# Designing a nanobody against a Paenibacillus JAB domain, one change at a time

The target is a JAB domain-containing protein from Paenibacillus, and the binder is a nanobody, a single antibody domain that reaches its target mainly through three loops, CDR1, CDR2 and CDR3. The structures here are computed models, and every effect on binding is likewise a calculated score rather than a laboratory measurement.

Target sequence: MLDSTAASTLSLSPQAYASIVSYCQSQLPNEACGLLASSVTSPSSTLSDNVPLAVDVALPIANVHPEPRHAFTFDPQAWINAYYFMMRTNQSLIGYFHSHPTTAPIPSLSDAAGLPQGTDPVMLIVSFAATQPQLSAYRLLSSAQTWFTLTVAITPEAPIK

Starting nanobody: QVQLVESGGGLVQAGGSLRLSCAASGSNLRFYYVGWYRQAPGKQRELVAAIIAFGNIKYADSVKGRFTLSRDNAKNTVYLQMNSLKPEDTAVYYCNVLSESDYWGQGTQVTVSS

Here is the predicted structure of the unmutated complex.
Amino acid sequence: MLDSTAASTLSLSPQAYASIVSYCQSQLPNEACGLLASSVTSPSSTLSDNVPLAVDVALPIANVHPEPRHAFTFDPQAWINAYYFMMRTNQSLIGYFHSHPTTAPIPSLSDAAGLPQGTDPVMLIVSFAATQPQLSAYRLLSSAQTWFTLTVAITPEAPIK
Amino acid sequence: QVQLVESGGGLVQAGGSLRLSCAASGSNLRFYYVGWYRQAPGKQRELVAAIIAFGNIKYADSVKGRFTLSRDNAKNTVYLQMNSLKPEDTAVYYCNVLSESDYWGQGTQVTVSS
């Protein structure tokens, strides 16, 4: 069901920001991809209403798409390993990232089709179309099938109470 | 808390087919990553197939091309279509969310005769 609460900002810790950009850069000219997680959000929380949009962990996952310059597919075993690692270390899945080696950081129709139904994940896109990496973030509300643009901010995580 | 119940097992001749169902209640399956596992006598439980992000599916090498995992969110059910069954596929089959939980249901027995 659509989560009626929409955060307008995705907060990245400085460490998460650096690791995402560095990894995506290292994979050029291929698309890179991976998971976005929060160590400050309980994984047992109910969906989306109680999950802050703060990311302090990035988990890269190998892109095994046959045409990796233009698309991505998560390596399924690496995805499962990362998902269980996240749970063992008390992290919550916030969303996914991938890179656009040559195009703007705008989601495609295929990006929307590739997201799991019934979830509202964050999609972070890192573009290398310009001379400096550009980051854009979106949230797909699957019940509405609408991308909502998020402001990306590089901030320390809020303290856990 | 989602509750999962397996069904659809039975006795089948080698080369035959079965369709297993994993019906959910208490929550919607759309919020979970779900997998099928199996355990043969004297062996460890192994992952057979799991739905991961973007609708991708991890299959065990021993079942690729023969088994198909699918999800029907309207029916709150995950299916495992098993074709070209072999005696080696004989096991109790379980469905579960991908989690660290130690909870496992009773499973459903699949027996493939030669």
């Amino acid at each position: 069901m659509l989560d009626s609460t929409a955060a307008s900002t995705l907060s990245l810790s400085p460490q998460a920001y650096a690791s995402i950009v560095s990894y995506c850069q290292s994979q050029l000219p291929n698309e890179a991809c991976g998971l976005l997680a929060s160590s400050v959000t309980s994984p047992s929380s109910t969906l989306s209403d109680n999950v802050p949009l703060a990311v302090d962990v990035a988990l890269p996952i190998a892109n095994v798409h046959p045409e990796p310059r233009h698309a991505f597919t998560f390596d399924p075993q690496a995805w499962i390993n990362a998902y269980y690692f996240m749970m063992r270390t008390n992290q919550s899945l916030i969303g996914y990232f991938h890179s656009h080696p040559t195009t703007a950081p705008i989601p495609s129709l295929s990006d929307a089709a590739g997201l799991p139904q019934g979830t509202d994940p964050v999609m972070l896109i890192v573009s290398f179309a310009a001379t400096q990496p550009q980051l854009s973030a979106y949230r797909l509300l699957s019940s509405a099938q609408t991308w909502f643009t998020l402001t990306v901010a590089i901030t320390p995580e809020a303290p856990i109470k | 808390q989602v509750q999962l119940v397996e069904s659809g097992g039975g006795l089948v001749q080698a080369g035959g087919s079965l369709r297993l169902s994993c019906a959910a209640s208490g929550s919607n399956l759309r919020f979970y990553y779900v997998g099928w596992y199996r355990q043969a006598p004297g062996k460890q439980r192994e992952l057979v197939a799991a739905i991961i992000a973007f609708g991708n599916i991890k299959y065990a090498d021993s079942v690729k091309g023969r088994f198909t995992l699918s999800r029907d969110n309207a029916k709150n059910t995950v299916y495992l279509q098993m074709n070209s069954l072999k005696p080696e596929d004989t096991a109790v089959y379980y469905c579960n969310v991908l989690s660290e939980s130690d909870y496992w249901g009773q499973g459903t027995q699949v027996t493939v005769s030669s």

Numbering simply counts along each chain, without an antibody numbering scheme.

## The site

The target offers a largely greasy, aromatic surface. One helix contributes P76, Q77, W79, I80, Y83, Y84 and M87. Beside it lie strand residues L93, Y96 and M123, the loop residues F72 and F74, a short helical stretch with S110, D111 and G114, and a loop running from L115 to T119.

In the starting model, CDR2 of the nanobody does much of the work. Its F54 sits among F72, F74, Y96, G114, L115 and M123, I52 rests on P76, W79 and I80, and A53 fits against F74, W79 and Y96. From CDR1, Y33 covers W79 and Y83 and hydrogen-bonds to Y96, while F31 lies on G118. From CDR3, L98 meets Y83 and Y84. Each candidate below changes the working design, meaning the best-scoring version up to that point.

## R30S/K58W

This candidate changed R30 in CDR1 to serine and K58 in CDR2 to tryptophan. It was predicted to bind more tightly, and became the working design. K58 had rested on P76 and I80. W58 kept both contacts and added Q77, through packing and a hydrogen bond. S30 formed a backbone-to-backbone hydrogen bond with Q117, where R30 had made only slight contact. A broad aromatic ring probably suits this greasy patch better than a charged chain, but the two changes were not separated.

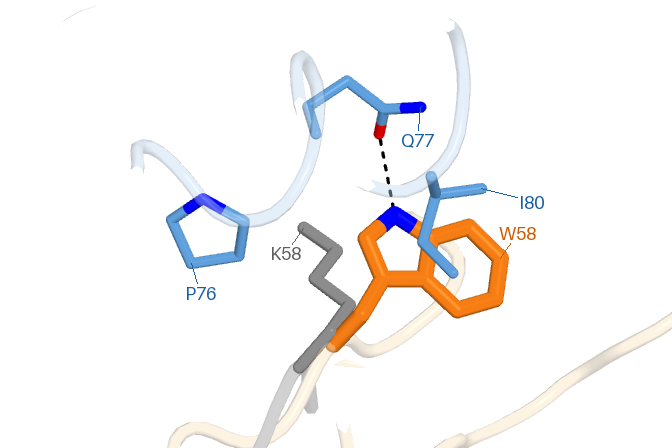
K58W beside target residues P76, Q77 and I80, with the old side chain in gray, the new one in orange and the target in blue. Only one of the repeated predictions is pictured each time, with dashes for its possible hydrogen bonds; the text follows the consensus of the predictions, so the two can differ.

## Y32D/F54Y

Here Y32 in CDR1 became aspartate and F54 in CDR2 became tyrosine. Predicted affinity fell sharply, and the working design stayed as it was. Y54 kept its neighbors and reached more, including Y96, D111 and M123. D32, however, settled against L93 and hydrogen-bonded to Y96, while Y33 lost its own bond to Y96 and the whole pose shifted. Placing a negative charge against greasy L93 may have been costly, though the pair cannot be untangled.

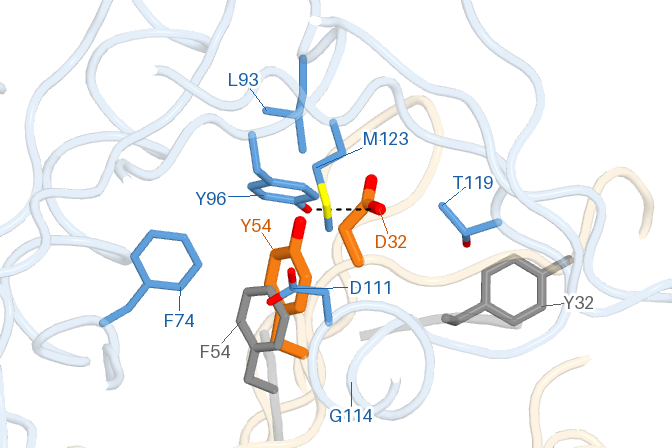
Y32D and F54Y, with target residues F74, L93, Y96, D111, G114, T119 and M123.

## S99R

The single change in this candidate swapped S99, in CDR3, for arginine. It was predicted to bind far more weakly and was set aside. S99 had only grazed Y83 and M87, and the model could not place R99 dependably. A long, charged side chain may simply be too much for a spot that held a small one.

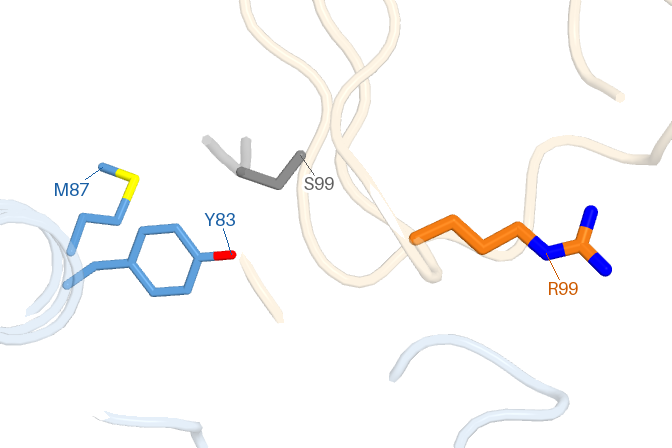
S99R laid onto the working design's pose, near target residues Y83 and M87.

## Y33L/L98Y

Y33 in CDR1 became leucine, and L98 in CDR3 became tyrosine. The result was predicted to bind more weakly, a plain loss rather than a collapse, so neither change was kept. L33 still covered W79 and P116 but gave up the hydrogen bond to Y96, as leucine has no hydroxyl. Y98 stayed on Y83, yet the hydrogen bond from the backbone at position 98 to Y83 disappeared. Either loss could have contributed.

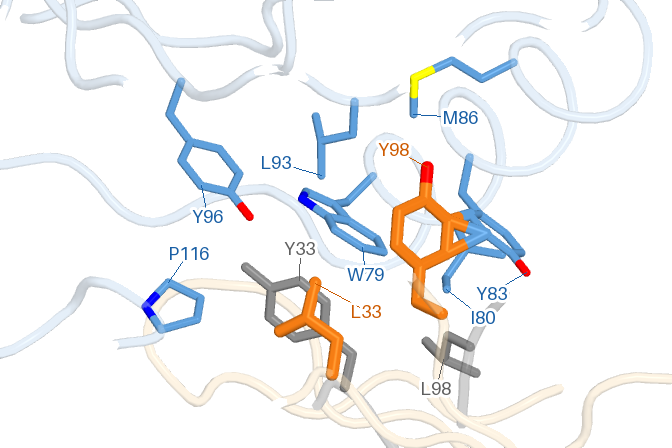
Y33L and L98Y, with target residues W79, I80, Y83, M86, L93, Y96 and P116.

## F31I/L98K/S99D

This candidate altered F31 in CDR1 to isoleucine, and two CDR3 neighbors, L98 to lysine and S99 to aspartate. Its predicted affinity dropped steeply, and the working design was retained. Before the changes, F31 lay on Q117, L98 packed against Y83 and S99 made light contact with Y83 and M87. None of the three replacements had a trustworthy position in the model. Charge at position 98, where a greasy side chain had met an aromatic ring, is a plausible problem, but three changes at once leave the cause open.

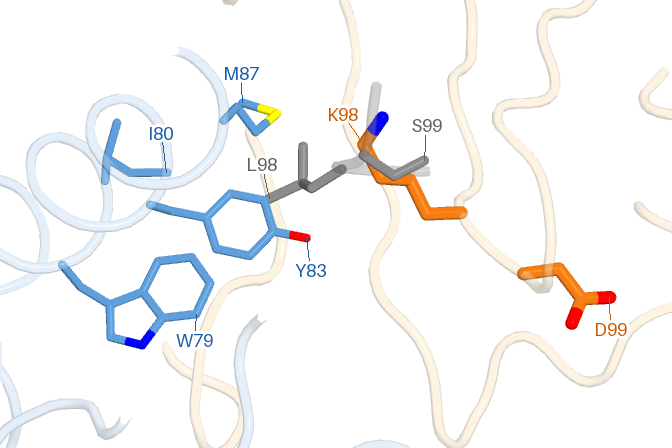
L98K and S99D laid onto the working design's pose, with target residues W79, I80, Y83 and M87.

## W58H/S99A

In CDR2, W58 was changed to histidine, and in CDR3, S99 to alanine. The pair was predicted to bind much more weakly and went no further. W58 had covered P76, Q77 and I80 and hydrogen-bonded to Q77, whereas neither new residue could be placed reliably. Histidine's smaller, more polar ring may cover the patch less well, though alanine's share of the loss is unknown.

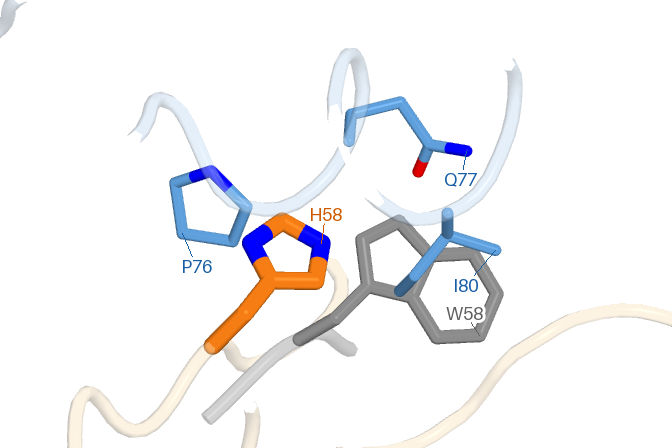
W58H, with target residues P76, Q77 and I80.

## A50L/E100W

A50, at the start of CDR2, became leucine, and E100 in CDR3 became tryptophan. Modelled binding was far weaker, so the working design did not change. The original residues had made only slight contact, A50 with I80 and E100 with M87, and neither replacement had a dependable position. Both new side chains are much larger, and the extra bulk may have been hard to accommodate.

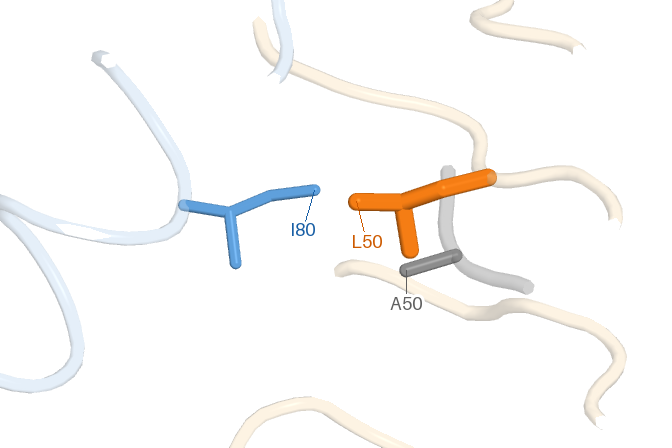
A50L, with target residue I80.

## F31D/F54Y/N56G

Three changes came together here: F31 in CDR1 to aspartate, F54 in CDR2 to tyrosine, and N56 in CDR2 to glycine. The candidate was predicted to bind more tightly and became the new working design. F31 had rested on Q117, while D31 packed on G118 and its side chain hydrogen-bonded to that residue's backbone. Y54 kept F72, F74 and L115 and the backbone-to-backbone bond with G114, and added packing on D111 and a side-chain hydrogen bond to its backbone. N56 had only brushed T73 and F74, and G56 made no lasting contact. The new polar groups probably helped by finding partners, but no single change can claim the gain.

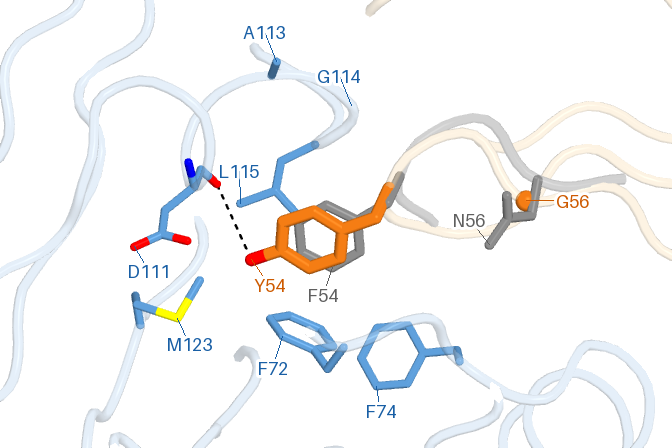
F54Y and N56G, with target residues F72, F74, D111, A113, G114, L115 and M123.

## Y32M/I52L/Y54F

Y32 in CDR1 was changed to methionine, and in CDR2 I52 became leucine and Y54 returned to phenylalanine. Predicted affinity fell a long way, and all three changes were dropped. I52 had fitted against P76, W79 and I80, Y54 had its packing and hydrogen bonds around D111 and G114, and Y32 had merely skimmed P116. The model was unsure of every replacement. All three are greasy, so loss of greasiness is not an obvious explanation, and the cause remains unclear.

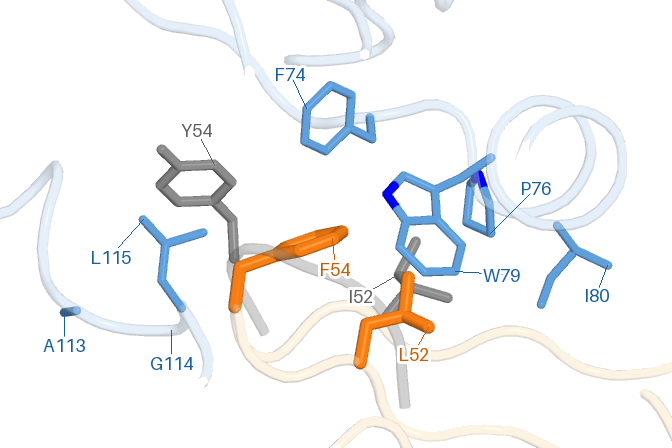
Y54F and I52L laid onto the working design's pose, with target residues F74, P76, W79, I80, A113, G114 and L115.

## Y54H/L98M

This time Y54 in CDR2 became histidine and L98 in CDR3 became methionine. The candidate was expected to bind far more weakly, leaving the working design in place. Y54 had been packed among F72, F74, D111 and L115, and L98 against Y83. Neither substitute could be located with confidence. Histidine is smaller and more polar than tyrosine, which may suit the phenylalanines poorly, but the effect of methionine was not tested separately.

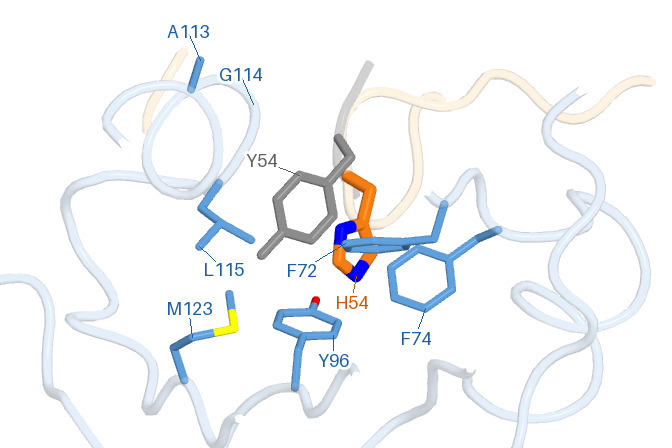
Y54H laid onto the working design's pose, with target residues F72, F74, Y96, A113, G114, L115 and M123.

## Y33G

A lone change replaced Y33, in CDR1, with glycine. Binding was predicted to be far weaker, and Y33 was kept. That tyrosine had packed on W79, Y83 and P116 and hydrogen-bonded to Y96, while G33 only just met P116. Nearby, D31 lost its hydrogen bond to G118. With nothing else altered, the loss points to the tyrosine side chain, which supplied both aromatic surface and a hydroxyl.

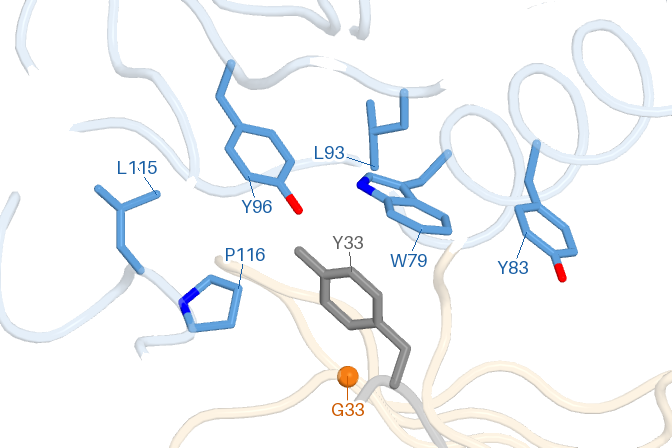
Y33G, with target residues W79, Y83, L93, Y96, L115 and P116.

## Y32W/G55F

Y32 in CDR1 became tryptophan, and G55 in CDR2 became phenylalanine. Predicted affinity was much lower, and neither change was carried forward. Both original residues had touched the target lightly, Y32 at P116 and G55 at G114. The model had no settled position for either new ring. Added bulk is a possible cause, especially where glycine had no side chain at all.

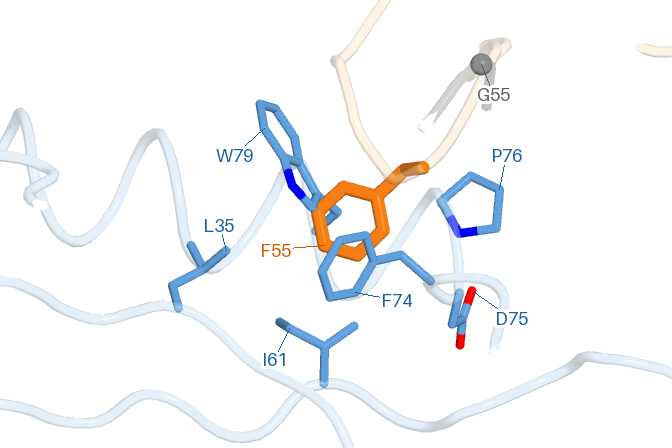
G55F laid onto the working design's pose, with target residues L35, I61, F74, D75, P76 and W79.

## Y54F/L98N

The changes were Y54 to phenylalanine in CDR2 and L98 to asparagine in CDR3. Together they were predicted to weaken binding greatly, so the working design stood. Phenylalanine cannot make the side-chain hydrogen bond that Y54 had made to the backbone of D111, and asparagine is a polar stand-in for the leucine that had packed on Y83. Either could matter, but neither new residue was placed reliably.

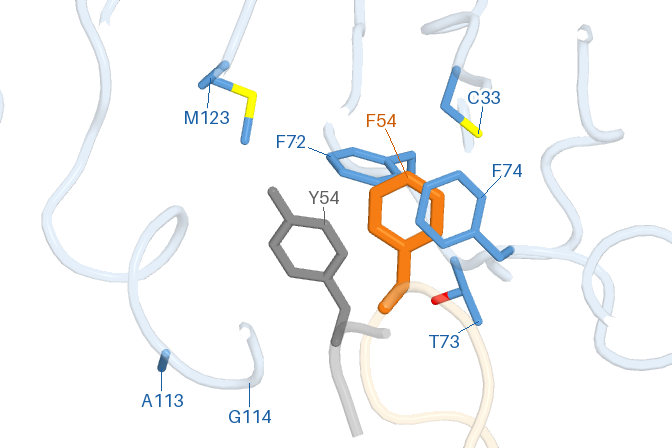
Y54F laid onto the working design's pose, with target residues C33, F72, T73, F74, A113, G114 and M123.

## D31F/Y33P/A53S

D31 and Y33 in CDR1 became phenylalanine and proline, and A53 in CDR2 became serine. The trio was predicted to bind far more weakly and was not adopted. F31 packed on P116 and Q117 and formed a backbone-to-backbone bond with Q117, but D31's bond to G118 was gone. P33 kept only P116 of its predecessor's contacts. S53 hydrogen-bonded to Y96 but no longer met F74 or W79, and the pose moved. Losing tyrosine's ring and hydroxyl at position 33 is a likely contributor, though not an isolated one.

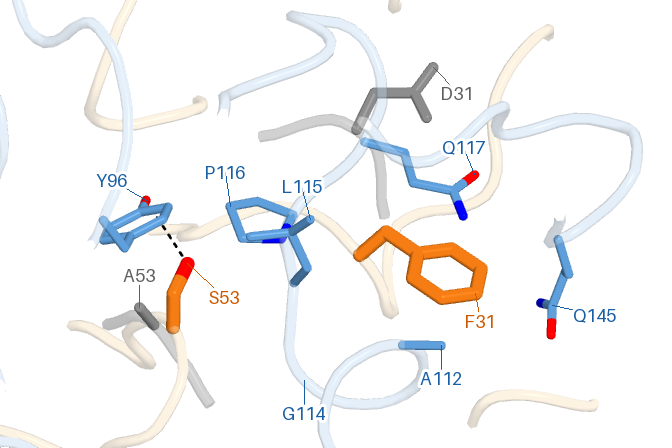
D31F and A53S, with target residues Y96, A112, G114, L115, P116, Q117 and Q145.

## S30R

One CDR1 change turned S30 into arginine, the residue the starting nanobody had there. Predicted affinity rose, and this became the working design. Both S30 and R30 made only faint contact with P116 and Q117, so the contacts do not account for the gain.

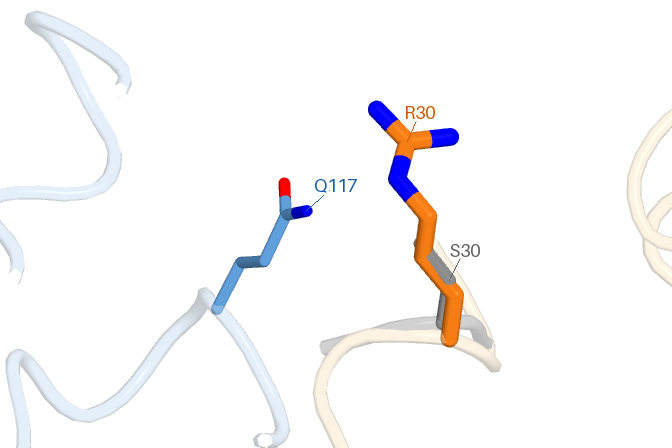
S30R, with target residue Q117.

## Y33W

Y33, in CDR1, was replaced by tryptophan, with no other change. The candidate was predicted to bind far more weakly, and the tyrosine stayed. Y33 had packed on W79, Y83 and P116 and bonded to Y96, but W33 had no dependable placement. Tryptophan is aromatic too, so a ring alone seems not to be enough. Its larger size and missing hydroxyl may both count against it.

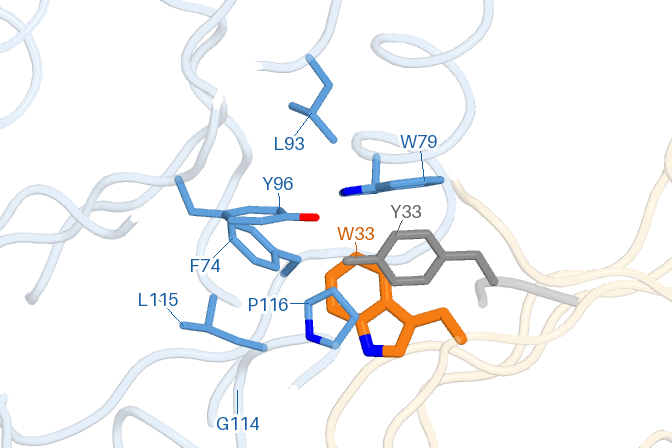
Y33W, with target residues F74, W79, L93, Y96, G114, L115 and P116.

## I52Q

In CDR2, I52 alone was changed to glutamine. Modelled affinity dropped heavily, and isoleucine was retained. I52 had packed on P76, W79 and I80, while the position of Q52 was uncertain. A polar amide is probably a poor exchange for a greasy side chain against those neighbors.

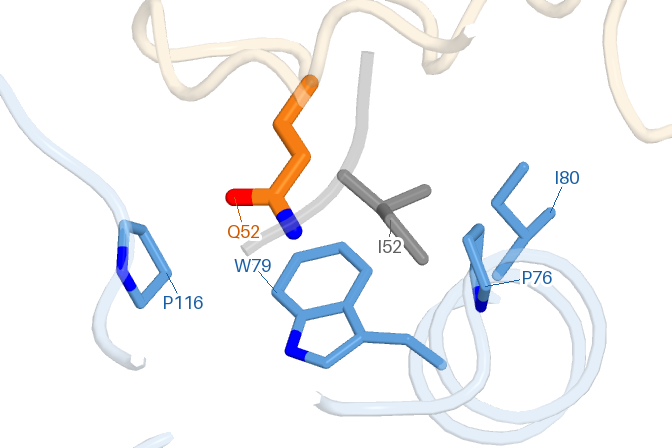
I52Q, with target residues P76, W79, I80 and P116.

## A53Y/W58R

Two CDR2 residues changed: A53 to tyrosine and W58 to arginine. The candidate was predicted to bind much more weakly, and the working design was left alone. A53 had nestled against F74, W79 and Y96, and W58 had covered P76, Q77 and I80 with a hydrogen bond to Q77. Neither replacement was placed with confidence. Tyrosine's bulk and arginine's charge are both plausible problems, and they were not tested apart.

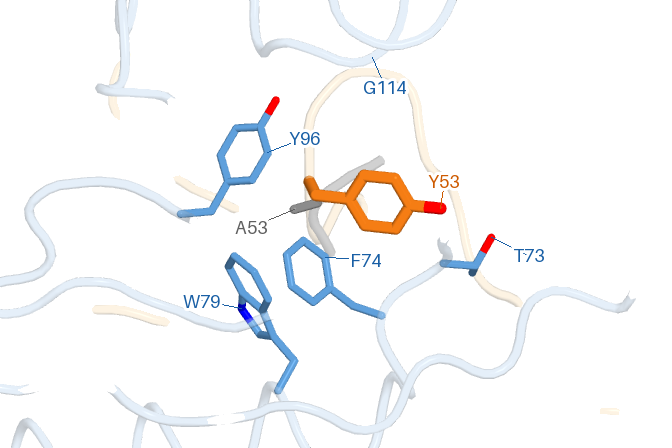
A53Y, with target residues T73, F74, W79, Y96 and G114.

## The final design

The best design was therefore the one reached with S30R. It differs from the starting nanobody by F31D, F54Y, N56G and K58W, and is predicted to bind far more tightly.

Final nanobody: QVQLVESGGGLVQAGGSLRLSCAASGSNLRDYYVGWYRQAPGKQRELVAAIIAYGGIWYADSVKGRFTLSRDNAKNTVYLQMNSLKPEDTAVYYCNVLSESDYWGQGTQVTVSS

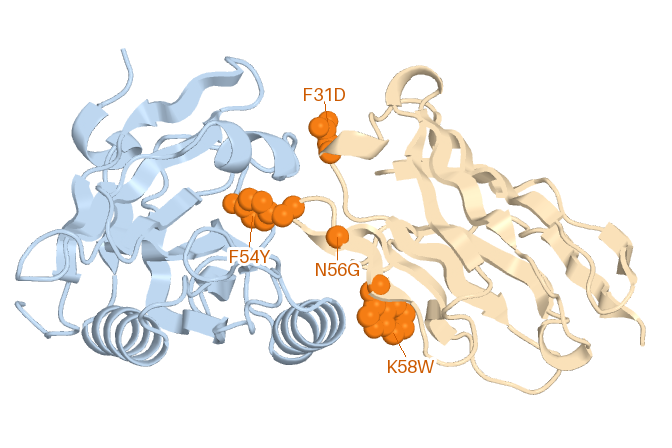
The whole complex, with the target in pale blue, the nanobody in pale orange and the side chains that differ from the start as orange spheres.

## What this target wants from a binder

The predictions favor a mostly greasy, aromatic surface with a few well-matched polar contacts. The clearest lesson is at Y33, which covers W79, Y83 and P116 and hydrogen-bonds to Y96. Glycine and tryptophan each failed there alone, and leucine and proline lost in company. None of them carries tyrosine's hydroxyl.

At position 52 the predictions favor isoleucine against P76, W79 and I80. Glutamine lost on its own, and leucine lost alongside other changes. Position 58 appears to want a broad aromatic side chain over P76, Q77 and I80. Tryptophan arrived in a gain, and histidine and arginine appeared only in losses, though always with partners.

Position 54 calls for an aromatic residue among F72, F74 and L115. Tyrosine is in the final design, but it also appeared in one losing pair, and its advantage over phenylalanine was never isolated. Aspartate at 31 can bond to the backbone of G118, again with its own effect unproven. Arginine at 30 was favored over serine in the later design, for reasons the contacts do not show.

Small residues are the safer choice at 53 and 99, where A53 fits against F74, W79 and Y96, and S99 lies near Y83 and M87. Arginine at 99 failed alone, while the other swaps at these two positions were tested only in combination. Leucine at 98, packed on W79 and Y83 in the final model, outlasted tyrosine, lysine, methionine and asparagine, all tried with other changes. Above all, the predictions advise against giving up tyrosine at 33, putting a polar side chain at 52, or placing a long charged one at 99.